# Shaping an antibody against a winged helix protein

The target is a winged helix DNA-binding domain-containing protein from Hyphomicrobiales: MTSEKVPPSMSQTALSDKALSILTFAAYHSLVSGETVTRVVLDDGKGHKADSQGVSEMEEAGLLSPDGERGTLTDKGEDALGKVIEAIRSAAR

The starting binder is an antibody Fv: VH: QVQLVQSGAEVKKPGASVKVSCKASGYTDTHPKIHWVRQAPGQGLEWMGYINLKNGKAKYNEKFRGKATMTSDTSASTAYMELSSLRSDDTAVYYCARGKGNQVGFQYWGQGTTVTVSS VL: DIVMTQSPSTLSASVGDRVTITCKASQDVGMFVAWYQQKPGKAPKLLISDANKLQSGVPSRFSGSGSGTEFTLTISSLQPDDFATYFCQQNKTTVQTFGQGTKLEIK

Folding the sequences together gives this model.
């Protein structure tokens, strides 16, 4: 039996695309640096600004500790980031 | 008040191991990581890795994987680092360090533990 | 690893001088740089966080600037207590790296 996804407005465990974009940006910077990042920029003052709902979701999920224009990934957040990077590598093989 | 207190100096022979402790007291925050940093005589600072005191999870600088083993005793708020198969070039001061909130850098440092490996 | 390169390695100066220490990152590290002071036999002391944020209890003659790949620590009027070794650190990545240090000596 295949289950259909619950409508996203009621799920507390699914990250929105707004939250996923923060992990994606962290993955970008990790690939560029060649090492997993632990710090993320949430607002660079030049047009890049993470959505506040995405930031709140990341914090509530225990993945990010935000502080204004920046944030620090928790070790749980760093693990999630590592999985994202591995998925990108796997897809491009 | 946050304080990191390390175990005392050690003198070891090559091939031995040593276990350094770092007791964290006076503070609990959202960043339970205890970092380990080494400084060889007359040299700079090298980040070795961290241990998360709440969940026991460690992350290593690959340079020290296999040399260092980081563990914790959560009930005692104590981090440990064991160095195995000691060589003379493992002679250094070993620091534990901790950040403060989301601040960049390490606000709190242990006093350092000198490990001397002599043949 | 992101390499942090400090210059100069040794700096001789007199009390009252304005001194500048530079740290270059091999890659863009944003504002995720800290500066430390270390005296012989002591643990490093955090002076500056986030490239330019002076820590509590650190004299206002210390300041930090820069972003991206180039960072500067400045002491506006050198005092006797400031003769020490200074380190930068990048904190962008999980694997963190320090500059090799700058020894500030009395001239």
């Amino acid at each position: 039996m295949t289950s259909e996804k619950v409508p996203p407005s009621m799920s507390q465990t699914a990250l929105s695309d707004k939250a996923l974009s923060i992990l994606t940006f962290a993955a970008y910077h990790s690939l560029v640096s060649g090492e997993t990042v632990t710090r993320v920029v949430l607002d660079d003052g030049k047009g890049h600004k993470a959505d506040s709902q995405g930031v709140s979701e990341m914090e509530e999920a225990g993945l990010l500790s935000p502080d204004g224009e920046r944030g620090t990934l928790t070790d749980k957040g760093e693990d999630a980031l590592g999985k994202v990077i591995e998925a990108i590598r796997s897809a491009a093989r | 008040q946050v304080q990191l207190v390390q175990s005392g100096a050690e003198v070891k022979k090559p091939g031995a191991s040593v276990k350094v402790s770092c007791k964290a007291s006076g503070y609990t925050d959202t960043h339970p990581k205890i970092h380990w940093v080494r400084q060889a005589p007359g040299q700079g600072l090298e980040w070795m890795g961290y241990i998360n005191l709440k969940n026991g999870k460690a992350k290593y600088n690959e340079k020290f994987r296999g040399k260092a083993t980081m563990t914790s005793d959560t009930s005692a708020s104590t981090a440990y680092m064991e160095l195995s198969s000691l060589r003379s070039d493992d002679t250094a001061v070993y620091y534990c360090a901790r950040g403060k909130g989301n601040q960049v850098g390490f606000q709190y440092w242990g006093q350092g533990t000198t490990v001397t490996v002599s043949s | 690893d992101i390499v942090m390169t400090q210059s100069p390695s040794t700096l001789s100066a007199s009390v009252g001088d304005r001194v500048t220490i530079t740290c270059k990152a091999s890659q863009d590290v944003g504002m995720f740089v800290a500066w430390y002071q270390q005296k012989p036999g002591k643990a490093p002391k955090l002076l500056i966080s986030d490239a330019n944020k002076l820590q509590s209890g650190v004299p206002s003659r210390f300041s930090g600037s820069g972003s991206g790949t180039e960072f500067t620590l400045t002491i506006s009027s050198l005092q006797p207590d400031d003769f020490a070794t200074y380190f930068c650190q990048q904190n962008k990545t999980t694997v963190q790296t320090f500059g090799q240090g700058t020894k500030l000596e009395i001239k």

The site spans a target loop from Glu35 to Thr38, strands bearing Arg39 and Arg70, a helix with Phe25 and His29, and an acidic helical patch of Asp75, Glu78 and Asp79. Antibody residues are always marked heavy or light, and unmarked residues are the target's. Numbering runs sequentially along each chain.

Every structure and outcome here comes from computation, with nothing measured. Each candidate is compared with its parent, the best design so far.

## The CDR3 loops and their neighbours

With light K92F and light V95P, the first candidate is predicted to bind far more loosely. In the parent, light Lys92 pairs its backbone with Thr38 and Arg39, while light Val95 rests against Glu35. The candidate cannot be placed reliably, so its contacts are unknown.

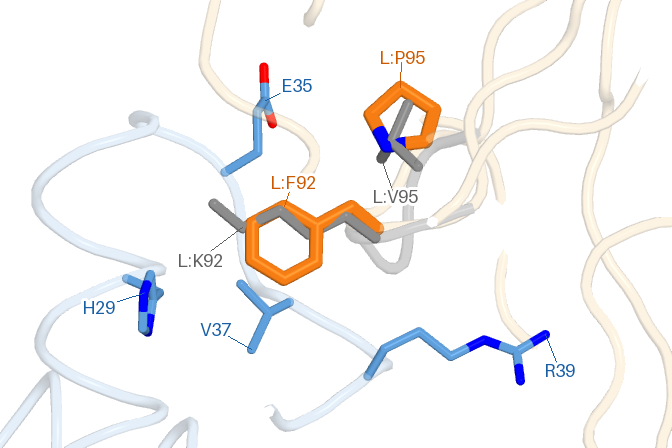
Light K92F and V95P near target His29, Glu35, Val37 and Arg39, with old side chains gray, new ones orange and target residues blue. These views use one predicted model apiece and draw its polar contacts as dashes; the text counts only contacts that most of the models share.

Combining heavy Q103L with light V95P greatly weakens predicted binding. The backbone of heavy Gln103 originally hydrogen-bonds to Arg39, but the new arrangement is again uncertain. Suspicion falls on the shared proline, which may distort CDR-L3.

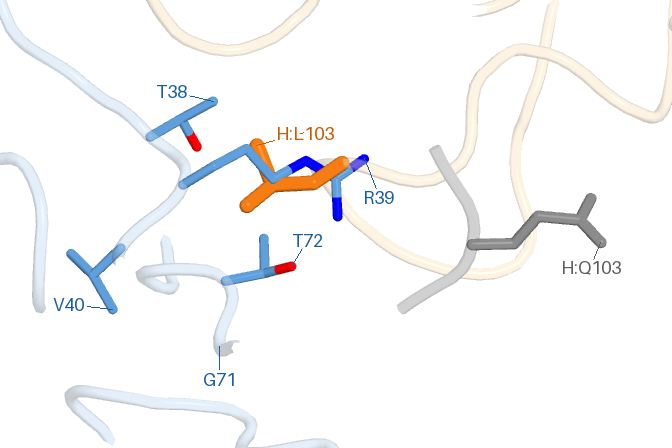
Heavy Q103L, overlaid on the parent's pose, near target Thr38, Arg39 and Thr72.

After light F32W and light N91Y, a large loss in affinity is expected. Light Phe32 lies against Arg39, Val41 and Arg70, and light Asn91 hydrogen-bonds to Arg39. Bigger side chains may crowd this spot, though no dependable structure emerges to confirm it.

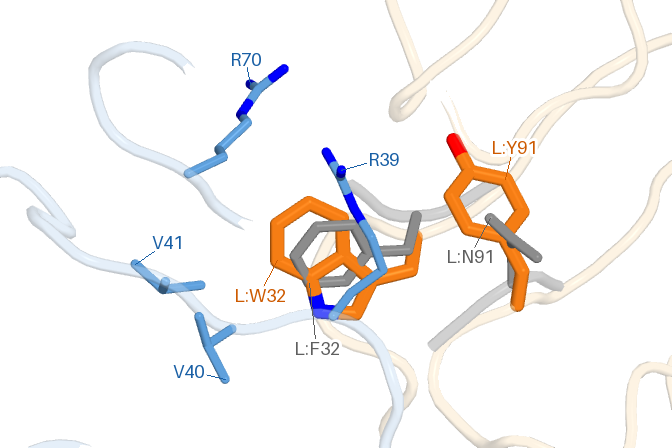
Light F32W and N91Y beside target Arg39, Val40, Val41 and Arg70.

## The acidic patch and the surface around Arg39

Versus the parent, the candidate with heavy Y50R and heavy V104Y is predicted to be about as good. Heavy Arg50 replaces tyrosine's contacts with salt bridges to Asp75 and Glu78, and heavy Tyr104 settles against Arg39 and Thr72. Heavy Asn102 loses hydrogen bonds, perhaps cancelling those gains. The parent stays.

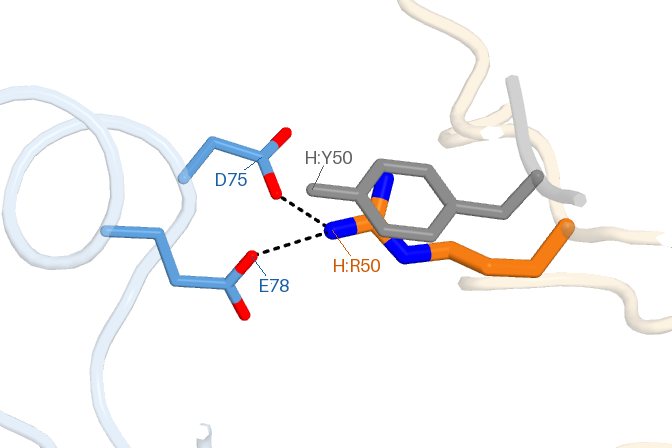
Heavy Y50R beside target Asp75 and Glu78.

For heavy P32N with light K92F, binding is expected to rise sharply, making this the new parent. Light Phe92 keeps lysine's backbone pairing and Val37 contact while adding packing against His29 and Arg39, whose flat groups suit an aromatic ring. Heavy Asn32 only grazes Asp75, but removing proline could also help its loop, so either change may contribute.

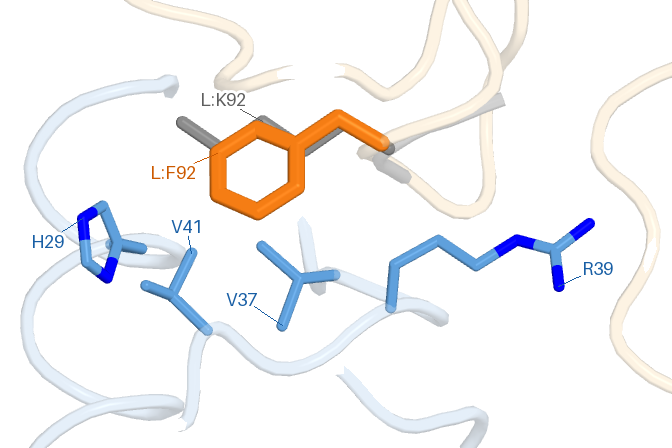
Light K92F among target His29, Val37, Arg39 and Val41.

## Along the target's loop

With light F92L and light T94P, the antibody is modelled as binding much more loosely. Light Leu92 gives up His29 and Arg39. Light Pro94 touches Thr38 but loses threonine's hydrogen bonds to Thr36, consistent with proline having neither a backbone NH nor a hydroxyl.

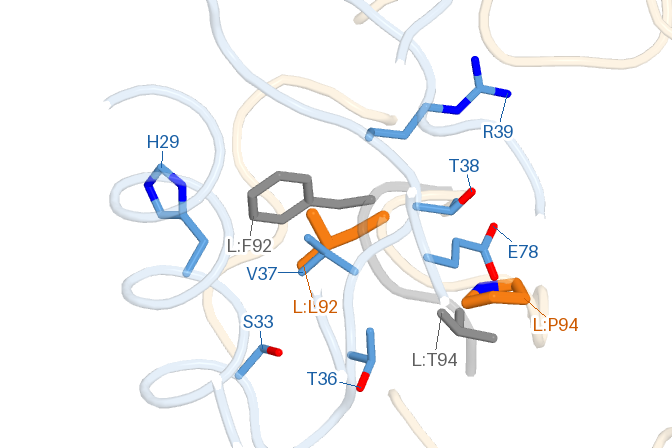
Light F92L and T94P near target His29, Thr36, Thr38 and Arg39.

The candidate carrying heavy N55Y and light T93R, modelled on the target, appears far weaker. Heavy position 55 skims Asp75 either way, while light Arg93 keeps the Glu35 contact and adds Ser33 and Val37. These contacts do not explain the drop.

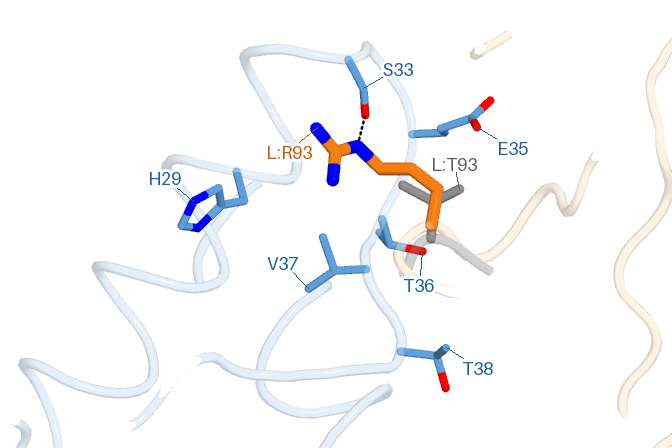
Light T93R near target Ser33, Glu35 and Val37.

## The strands and flanking helices

Pairing heavy K33N with light F32P sharply weakens computed binding. Heavy Lys33's salt bridge to Glu78 disappears, and light Pro32 reaches only Arg39, where phenylalanine also covers Val41 and Arg70. Either loss could be costly.

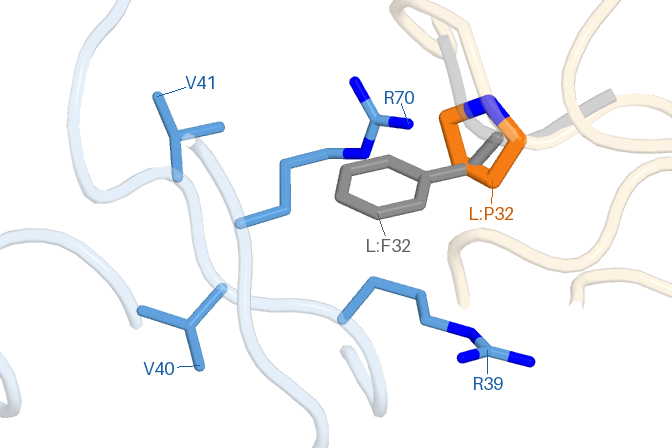
Light F32P beside target Arg39, Val41 and Arg70.

After heavy H31S and light N91D, the antibody shows a predicted gain in affinity, and both changes carry forward. Light Asp91 is about the size of asparagine but turns a hydrogen bond with Arg39 into a salt bridge. That is a plausible cause, although an indirect effect of heavy position 31, which makes no lasting contact either way, remains possible.

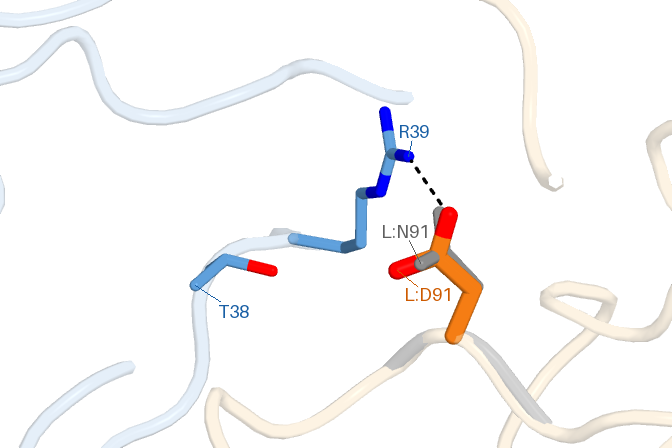
Light N91D beside target Thr38 and Arg39.

Against this parent, heavy N32P with light G30F is computed to bind about equally well. Light Phe30 reaches His29 and Val41, which glycine leaves alone, while heavy Pro32 forfeits asparagine's hydrogen bond to Asp75. The effects may offset each other, and the candidate is set aside.

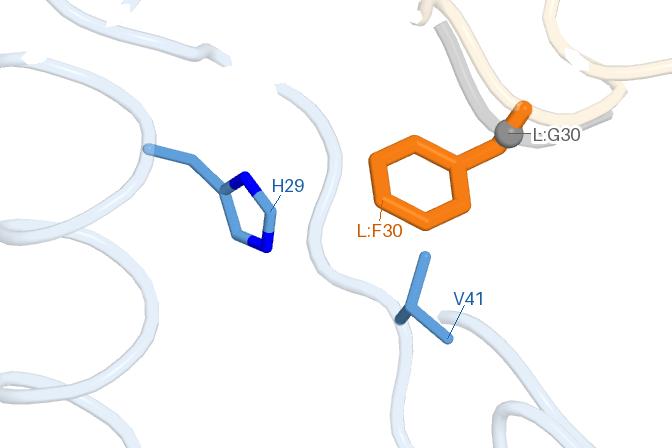
Light G30F beside target His29 and Val41.

For light M31W and light T93L, binding is expected to hold, and neither is kept. Light Trp31 adds Val41 to methionine's Arg70 contact. Light Leu93 touches Ser33 and Val37 but drops threonine's hydrogen bond to Glu35, apparently an even trade.

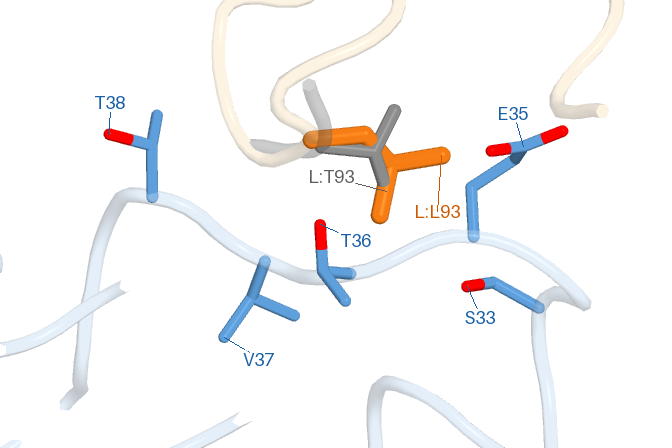
Light T93L near target Ser33, Glu35 and Val37.

With heavy Y50L and heavy G105P, the modelled antibody looks much weaker. The original residues only brush Glu78 and Arg39, respectively, and their replacements make no stable contact. Heavy Asn102 and heavy Gln103 also lose their backbone hydrogen bonds to Arg39, suggesting that proline reshapes CDR-H3.

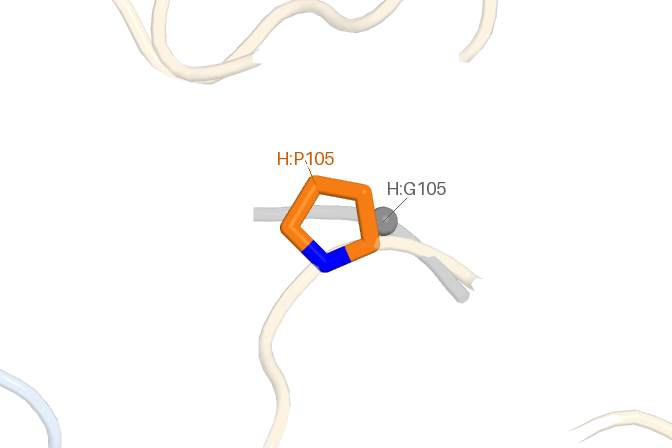
Heavy G105P, with no target residue near enough to draw.

## From His29 to Thr36

With light G30F and light T94N, the candidate is predicted to bind more tightly and becomes the parent. Light Phe30 lays a ring against Phe25, His29 and Val41, where glycine offers nothing. Light Asn94 loses threonine's side-chain hydrogen bonds to Thr36 but preserves the backbone pairing. The added packing probably helps, though neither change is tested alone.

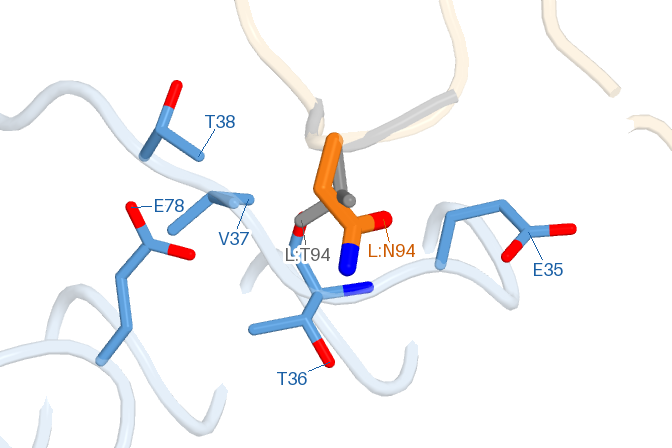
Light T94N near target Glu35, Thr36, Thr38 and Glu78.

## Arg70 and the rim

Introducing heavy N52S and light D50G weakens predicted binding. Heavy Ser52 still hydrogen-bonds to Asp75, but light Gly50 cannot make aspartate's salt bridge to Arg70, and heavy Asn102 also lets go of that arginine. A looser hold on Arg70 is a likely explanation.

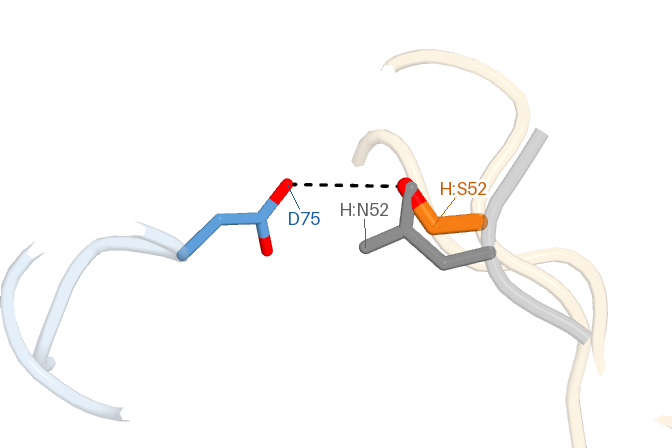
Heavy N52S beside target Asp75.

After light D50Y and light D91I, computed affinity falls steeply. Light Tyr50 leans on Arg70 without a salt bridge, and light Ile91 scarcely reaches Arg39. Neutral bulk seems a poor substitute for the charges facing these arginines.

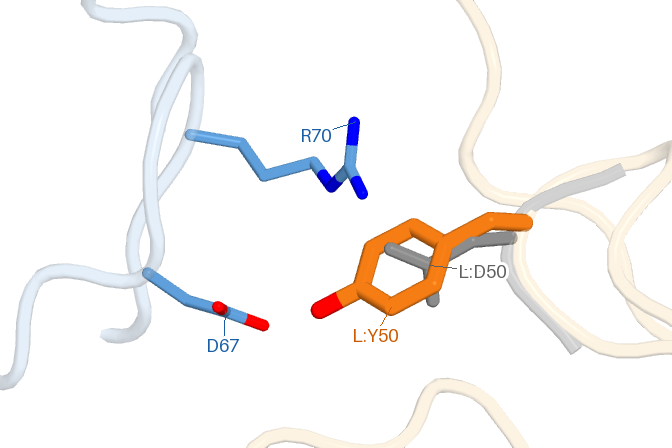
Light D50Y beside target Asp67 and Arg70.

Versus the parent, heavy N32H with light Q27T is predicted to bind about as well, so the parent stays. Heavy His32 loses asparagine's hydrogen bond to Asp75, while light Thr27 touches Ser33 as glutamine does. That hydrogen bond appears dispensable here.

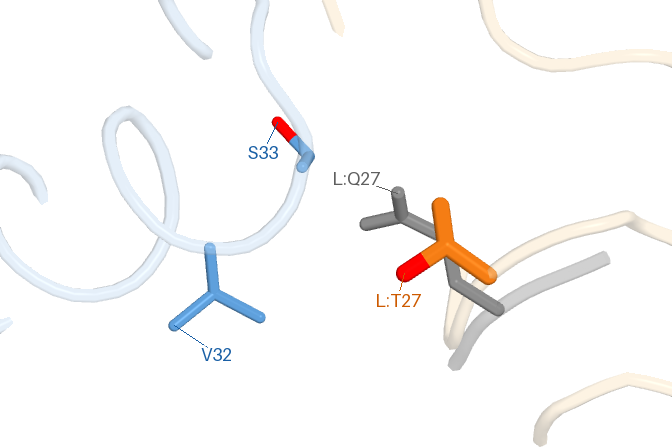
Light Q27T beside target Val32 and Ser33.

## The whole interface

The best design carries heavy H31S and P32N with light G30F, N91D, K92F and T94N. It has a confidently modelled interface and is predicted to bind far more strongly than the start.

Its sequence is: VH: QVQLVQSGAEVKKPGASVKVSCKASGYTDTSNKIHWVRQAPGQGLEWMGYINLKNGKAKYNEKFRGKATMTSDTSASTAYMELSSLRSDDTAVYYCARGKGNQVGFQYWGQGTTVTVSS VL: DIVMTQSPSTLSASVGDRVTITCKASQDVFMFVAWYQQKPGKAPKLLISDANKLQSGVPSRFSGSGSGTEFTLTISSLQPDDFATYFCQQDFTNVQTFGQGTKLEIK

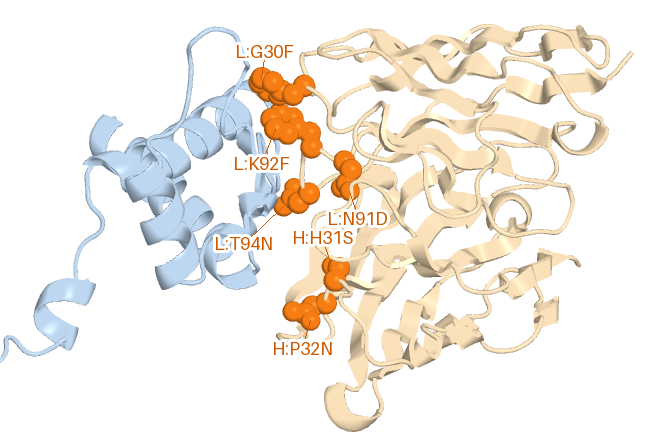
The final complex, with the target pale blue, the binder pale orange and side chains that differ from the start as orange spheres.

The predictions favor aromatic rings at light 30, 32 and 92, covering the surface formed by Phe25, His29, Arg39 and Val41. They favor matched charges too: aspartates at light 91 and 50 facing Arg39 and Arg70, and lysine at heavy 33 facing Glu78. Beneath these side chains runs a set of backbone hydrogen bonds worth preserving, from light 92 and 94 to the Thr36 to Arg39 stretch, and from heavy 102 and 103 to Arg39.

Because the changes come in pairs, the role of each position is an inference. Still, the predictions argue against removing those aspartates, against bulk at light 91, and against proline at light 32, 94 or 95 or heavy 105. They favor adding packing where the existing backbone pairing and salt bridges to the arginines stay intact.